Nanobody designs against a grass disease resistance LRR protein

The target is a disease resistance R13L4/SHOC-2-like LRR domain-containing protein from Poaceae.

Target sequence: MVMFVSLMTELTTFVWHTTKTNCPAEMMNVIVNMPHLVYIYLEQFNVLDKLPESHHFPQSLRELHLSADVIKQDPMPILEKLPCLVVLVLQGYDGHTMCCSAQRFPCLQELQLFEFSIEEWRMEIGAMPKLSHLTFAWCKKMSKLPEGLLHLPSLTYLDLSYMPLISEDDNTLKELREKGCEVE

Starting nanobody, numbered sequentially along the chain: QVQLQESGGGLVQAGGSLRLSCAVSGSLSGFSTLDWYRQAPGKQRELVASLSRSGSTLYADSVKGRFTITRDNAKNTVYLQMNSLKPEDTAVYYCHARQYYSLIGRRSEDYWGQGTQVTVSS

This is the structural model for those sequences.
Amino acid sequence: MVMFVSLMTELTTFVWHTTKTNCPAEMMNVIVNMPHLVYIYLEQFNVLDKLPESHHFPQSLRELHLSADVIKQDPMPILEKLPCLVVLVLQGYDGHTMCCSAQRFPCLQELQLFEFSIEEWRMEIGAMPKLSHLTFAWCKKMSKLPEGLLHLPSLTYLDLSYMPLISEDDNTLKELREKGCEVE
Amino acid sequence: QVQLQESGGGLVQAGGSLRLSCAVSGSLSGFSTLDWYRQAPGKQRELVASLSRSGSTLYADSVKGRFTITRDNAKNTVYLQMNSLKPEDTAVYYCHARQYYSLIGRRSEDYWGQGTQVTVSS
């Protein structure tokens, strides 16, 4: 019994794949009690109401995948503070706006946003200094790319898939291509 | 690895209907997007219909109102219901699935079926 408890607290990967449940507070409590996690994959929830505060996440966390049909809380104010996060994959945020603060996401290199309802993403200069790969897919209310993308110093790849309101003539898109960003 | 197998193609008269099926050798719920593409002889492959994980759909203008993409997660099968078929719908139809993931060195994976011929006679 003691060996099993010790093994649980030493895990570096946590995967929870469900088909029809809300993300219960109990699942978040499991994460809080595993301070050595490096990879967290939480997928296919119906509704995610709240995330733990930033300091409750494993501070060594490198990858977070979080998908739900609906994420009610803006996840970015919590997640942008994570000191070691390199890869972030999110699905289902239904709010209209999203922000990213200067100096936040200090290690983030890859960001994938699926099925976000955002109309506006406000990025402070100096946010996401290492972000190199950005994906928007099925973000159906986004009618223009945020101009803040032009200030991301490391951005080299942009994937736009199933984005019905983004024009081929989008000014930010044109300027990104001129800077040498590969756009699909 | 994941395999996609289309079926249900064939010859149909203009104005008729046909239902394509795509059997997937993995869980459908793991894919971010499920699509149908088509390619007529001498033309580029074009997107016909798309279905997101949450059930959102997009259709090419040429098929809007006539074609419907659906899925059955229990059967791991994607469907394309094609109504009011026209001779210009004649093509090889391909099932496609896309999985985004973040492991180093990978951005996404695309999985393609072998295709099924649909021929619409006038």

All structures and binding effects described here are computed, not measured.

The first trial is R53S in the binder's CDR2, where the arginine hydrogen-bonds to target Q91. Modelled with the target, the variant seemingly binds no differently. Serine makes the same bond, which suggests that neither length nor charge is needed. The starting sequence remains the working design.

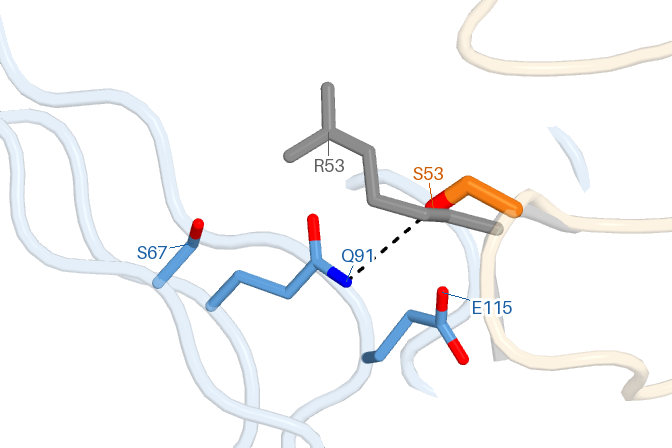
R53S beside target S67, Q91 and E115, with the old side chain gray, the new one orange and target residues blue. The close-ups each come from a single predicted structure, whose polar contacts are dashed; the discussion ignores those that don't recur across predictions.

Trial 2 makes L103I in CDR3, at a leucine that only grazes target Y41 and E63. Carrying it, the modelled complex appears about as stable as the working design. Isoleucine brushes target E110 instead, so one loosely engaged hydrophobic residue probably just replaces another. Leucine stays.

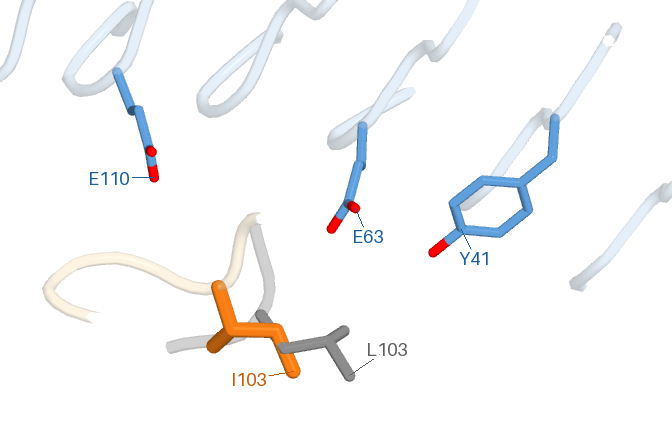
L103I with target Y41, E63 and E110.

Trial 3 tests G30N in CDR1, where glycine lies at the fringe of target Q44. Predicted affinity is flat, and glycine is retained. The asparagine finds no lasting partner, so its amide likely adds nothing.

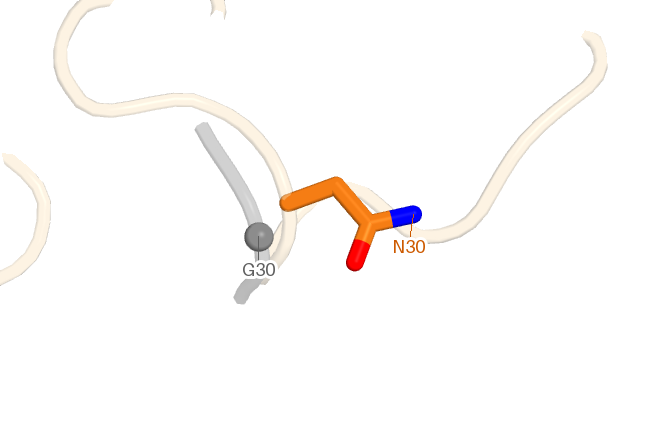
G30N, with no target residue near enough to draw.

Trial 4 combines S29H/T33R/L51E. In CDR1, S29 hydrogen-bonds to target Q44, while T33 bonds to target W138 and rests against it and Y162. L51 in CDR2 hardly reaches W138. I'd call the set a heavy loser for predicted binding, and it is dropped. No reliable binding mode emerges. Arginine may crowd the aromatic pair, but the three effects cannot be separated.

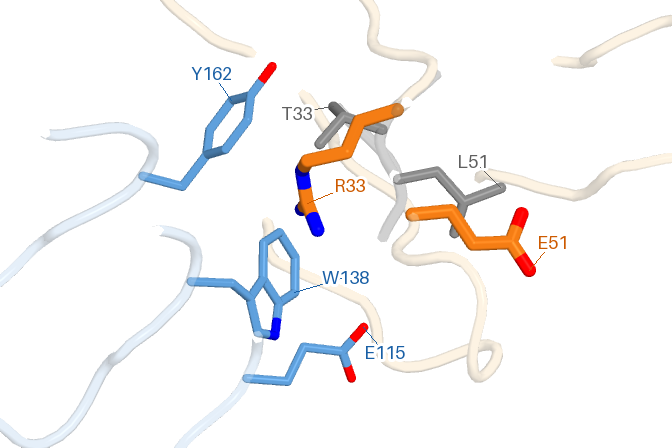
T33R and L51E with target E115, W138 and Y162.

Trial 5 makes T33S/R53K/L58Y, changing the threonine on target W138 and Y162, the arginine bonded to target Q91, and a CDR2 leucine lying against target W138, Y162 and P164. The modelled variant is seemingly a far weaker binder and is discarded. Its placement is too uncertain to read. Losing threonine's methyl or enlarging the leucine could spoil a close fit, though neither is tested alone.

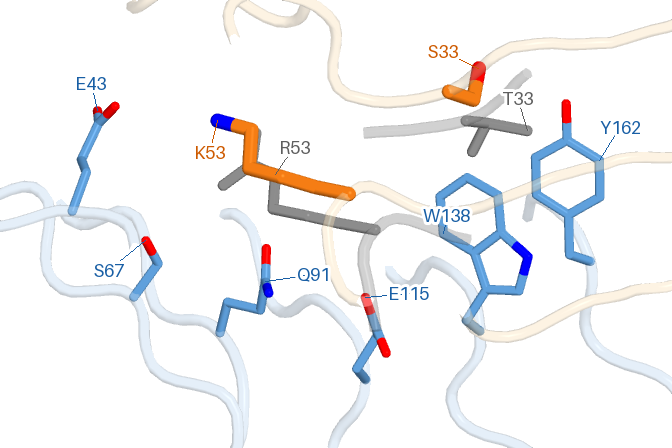
R53K and T33S with target Q91, E115, W138 and Y162.

Trial 6 is L51D/Y101K/R107S. All three old residues make only glancing contact: L51 with target W138, and in CDR3, Y101 with target Q112 and R107 with target E110 and H133. The modelled complex appears less stable than the working design, which stands. The backbone of K101 bonds to Q112 and binder I104 settles against target V86, so the contacts do not explain the loss. One possibility is that aspartate at 51 disturbs the nanobody's own packing.

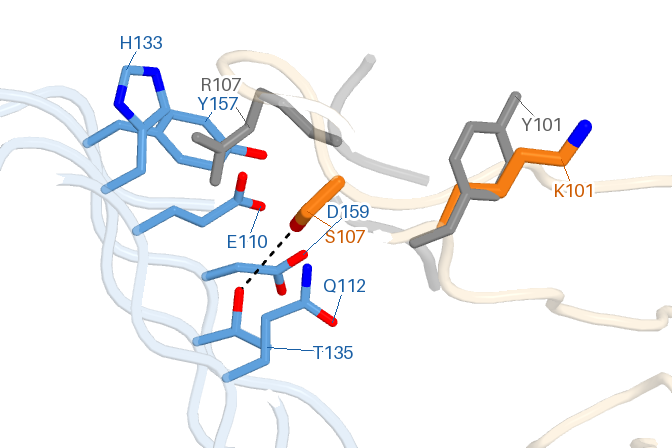
R107S and Y101K with target E110, Q112, H133 and T135.

Trial 7 makes Y101R alone, replacing the tyrosine that skims target Q112. Predicted affinity is essentially unchanged, and the substitution is not kept. Arginine only brushes target H65, suggesting that neither large side chain contributes much.

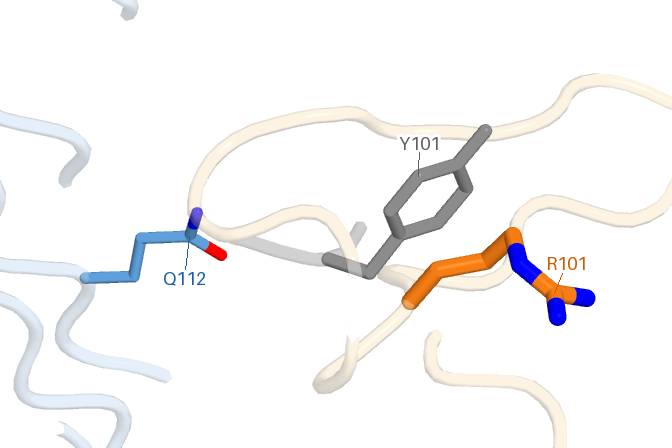
Y101R with target Q112.

Trial 8 combines T33M/Y100Q/R107L. T33 sits on target W138 and Y162, Y100 in CDR3 lies against target F114 and T135 and hydrogen-bonds to S161, and R107 is peripheral. I'd call this a large predicted loss, and it goes no further. The variant has no dependable position on the target. Removing the tyrosine ring and threonine hydroxyl together may weaken neighbouring anchors, but no single substitution can be blamed.

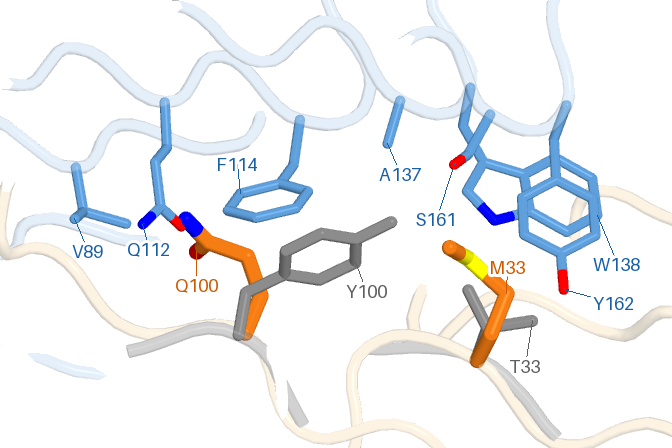
Y100Q and T33M laid onto the earlier design's pose, with target F114, W138, S161 and Y162.

Trial 9 is Y101G, again at the tyrosine that scarcely meets target Q112. Modelled in the complex, the variant is seemingly a stronger binder, and it becomes the working design. The glycine backbone bonds to Q112, while binder L103 now rests against target Q109 and H133 and makes a backbone hydrogen bond to E110. Glycine's small size and flexibility probably let CDR3 settle closer. The Q112 bond may not suffice, since lysine also forms it in trial 6.

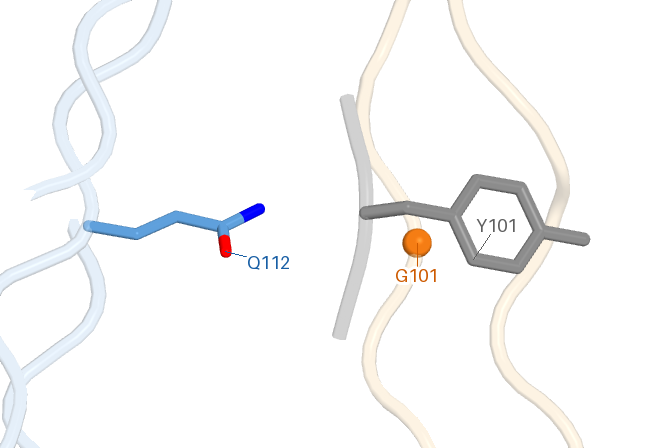
Y101G with target Q112.

Trial 10 makes S52F in CDR2, where serine hydrogen-bonds to target E115 and sits against W138. The modelled complex appears far less stable than the working design, so serine stays. No convincing arrangement is found. Phenylalanine cannot supply the hydroxyl's bond and is probably too large for the space.

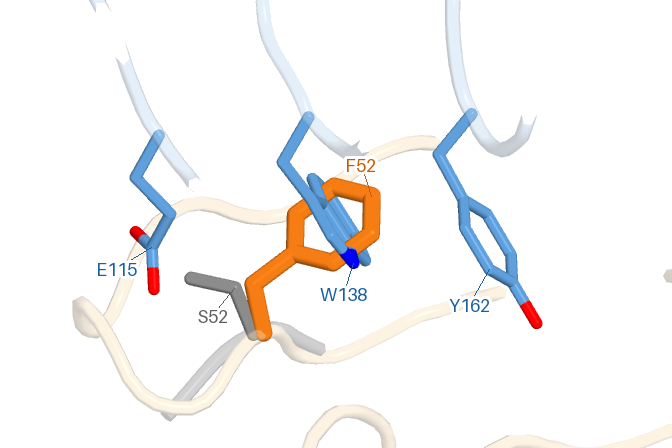
S52F laid onto the earlier design's pose, with target E115, W138 and Y162.

Trial 11 tests S29A/S52G/G101E. S29 now only grazes target Q44, S52 contacts target E115 and W138, and the G101 backbone bonds to target Q112. Predicted affinity falls sharply, and the set is rejected. With no reliable geometry to inspect, the loss of the hydroxyl at 52 and of glycine's freedom at 101 are both plausible causes.

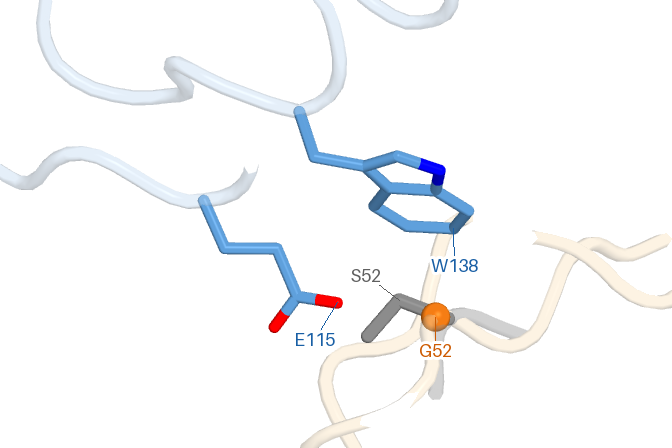
S52G with target E115 and W138.

Trial 12 is S50V, at a CDR2 serine tucked against target W138 and Y162. I'd call it a major loser for predicted binding, and it is left out. The complex cannot be placed with confidence. Although a hydrophobic group might seem suited to aromatic neighbours, branched valine probably needs more room than this spot offers.

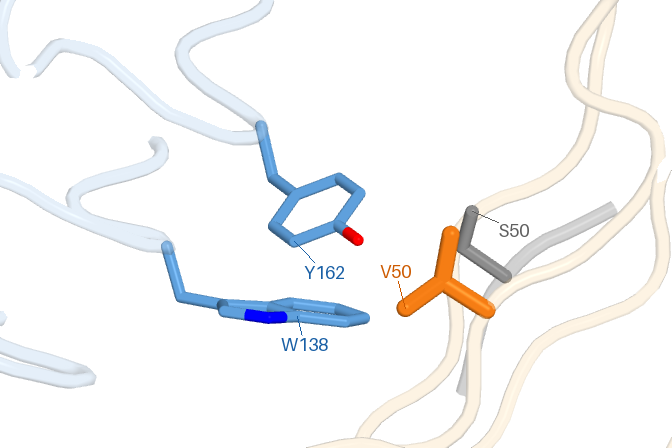
S50V with target W138 and Y162.

Trial 13 combines R53S/S56N/R98K. R53 bonds to target Q91, and S56 in CDR2 lies against target W138 and K140. R98 in CDR3, initially salt-bridged to target D159, now hardly reaches it. The modelled variant seemingly binds more strongly and becomes the working design. S53 bonds to target Q91 and E115 and, through its backbone, to K20. N56 keeps the packing and adds a bond to E115. K98 has no steady partner, while binder R106 gains a salt bridge to target E43. The richer network around E115 is a likely reason, but R53S alone was neutral in the starting design and no substitution can take sole credit.

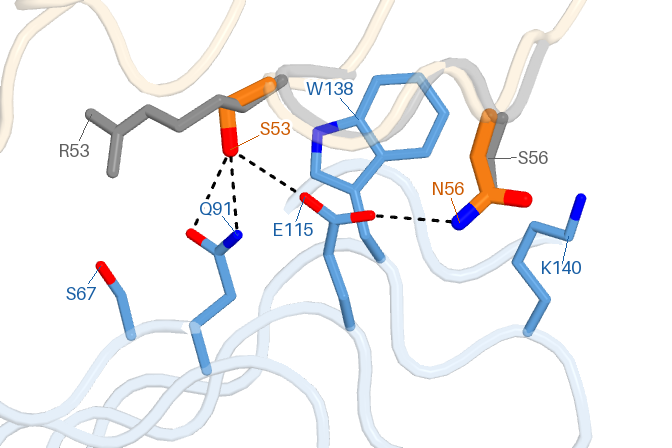
R53S and S56N with target Q91, E115, W138 and K140.

Trial 14 makes S53R/N56S/S102A. It reverts the two CDR2 residues just bonded to target E115 and replaces a CDR3 serine that bonds to target E63 and rests on V87. The modelled complex appears less stable than the working design, which is retained. R53 only brushes Q91 and E115, S56 keeps just its W138 contact, and A102 merely grazes target H65. Lost hydrogen bonds probably account for the decline, though each loop's share is unknown.

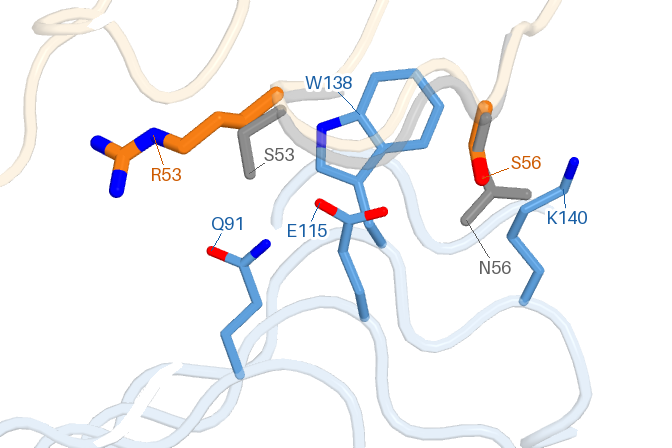
S53R and N56S with target Q91, E115, W138 and K140.

Trial 15 tries S52R at the serine held against target E115 and W138. Predicted affinity drops steeply, and serine is kept. Arginine forms a salt bridge with E115, bonds to target Q91 and lies against F114, but the binder shifts. Its T33 loses the bond to W138, and its S53 loses those to K20 and Q91. As with phenylalanine, the bulk seems not to fit, even with a complementary charge.

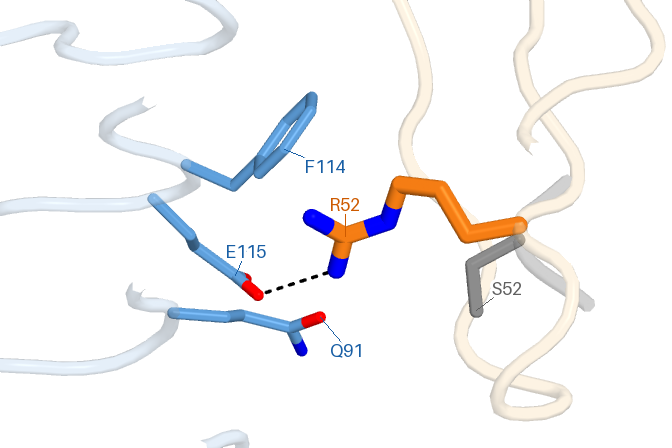
S52R with target Q91, F114 and E115, the old binder laid onto the new pose.

The best design overall comes from trial 13 and carries R53S/S56N/R98K/Y101G. It is predicted to bind better than the start, with moderate confidence in the modelled interface.

Final sequence: QVQLQESGGGLVQAGGSLRLSCAVSGSLSGFSTLDWYRQAPGKQRELVASLSSSGNTLYADSVKGRFTITRDNAKNTVYLQMNSLKPEDTAVYYCHAKQYGSLIGRRSEDYWGQGTQVTVSS

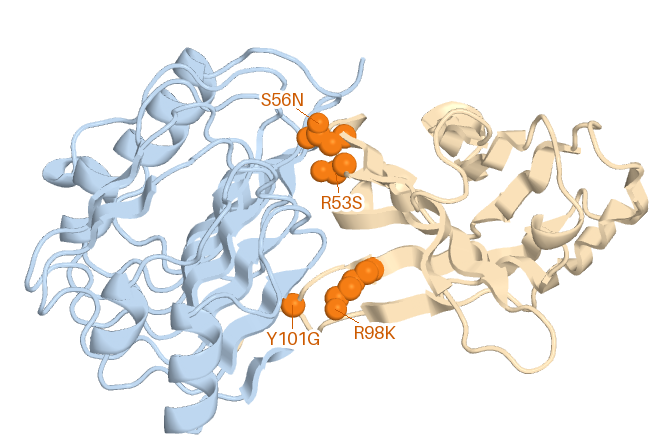
The final complex, with the target pale blue, the binder pale orange and side chains that differ from the start as orange spheres.

The predictions favor a close fit around the target's loop residues W138 and Y162, supplied by binder T33, S50, S52 and L58, with D35 hydrogen-bonding to Y162. Serine is the preferred residue among those tried at 50 and 52, where larger replacements are very costly on their own. Every variant altering T33 also fares badly, though always alongside other substitutions. Target E115 appears best served by compact, neutral hydrogen-bond donors at binder positions 52, 53, 54 and 56.

Along the target's strands, the predictions favor glycine at binder position 101, with its backbone bonded to Q112. In the best model, the ring of binder Y100 meets target F114, the hydroxyl of S102 meets E63, hydrophobic L103 and I104 lie near H133 and V87 respectively, and R106 pairs with E43, although their individual contributions are not established. Above all, avoid adding bulk beside W138, even to gain a salt bridge, and expect little from the conservative or peripheral substitutions that bring no firm new contact.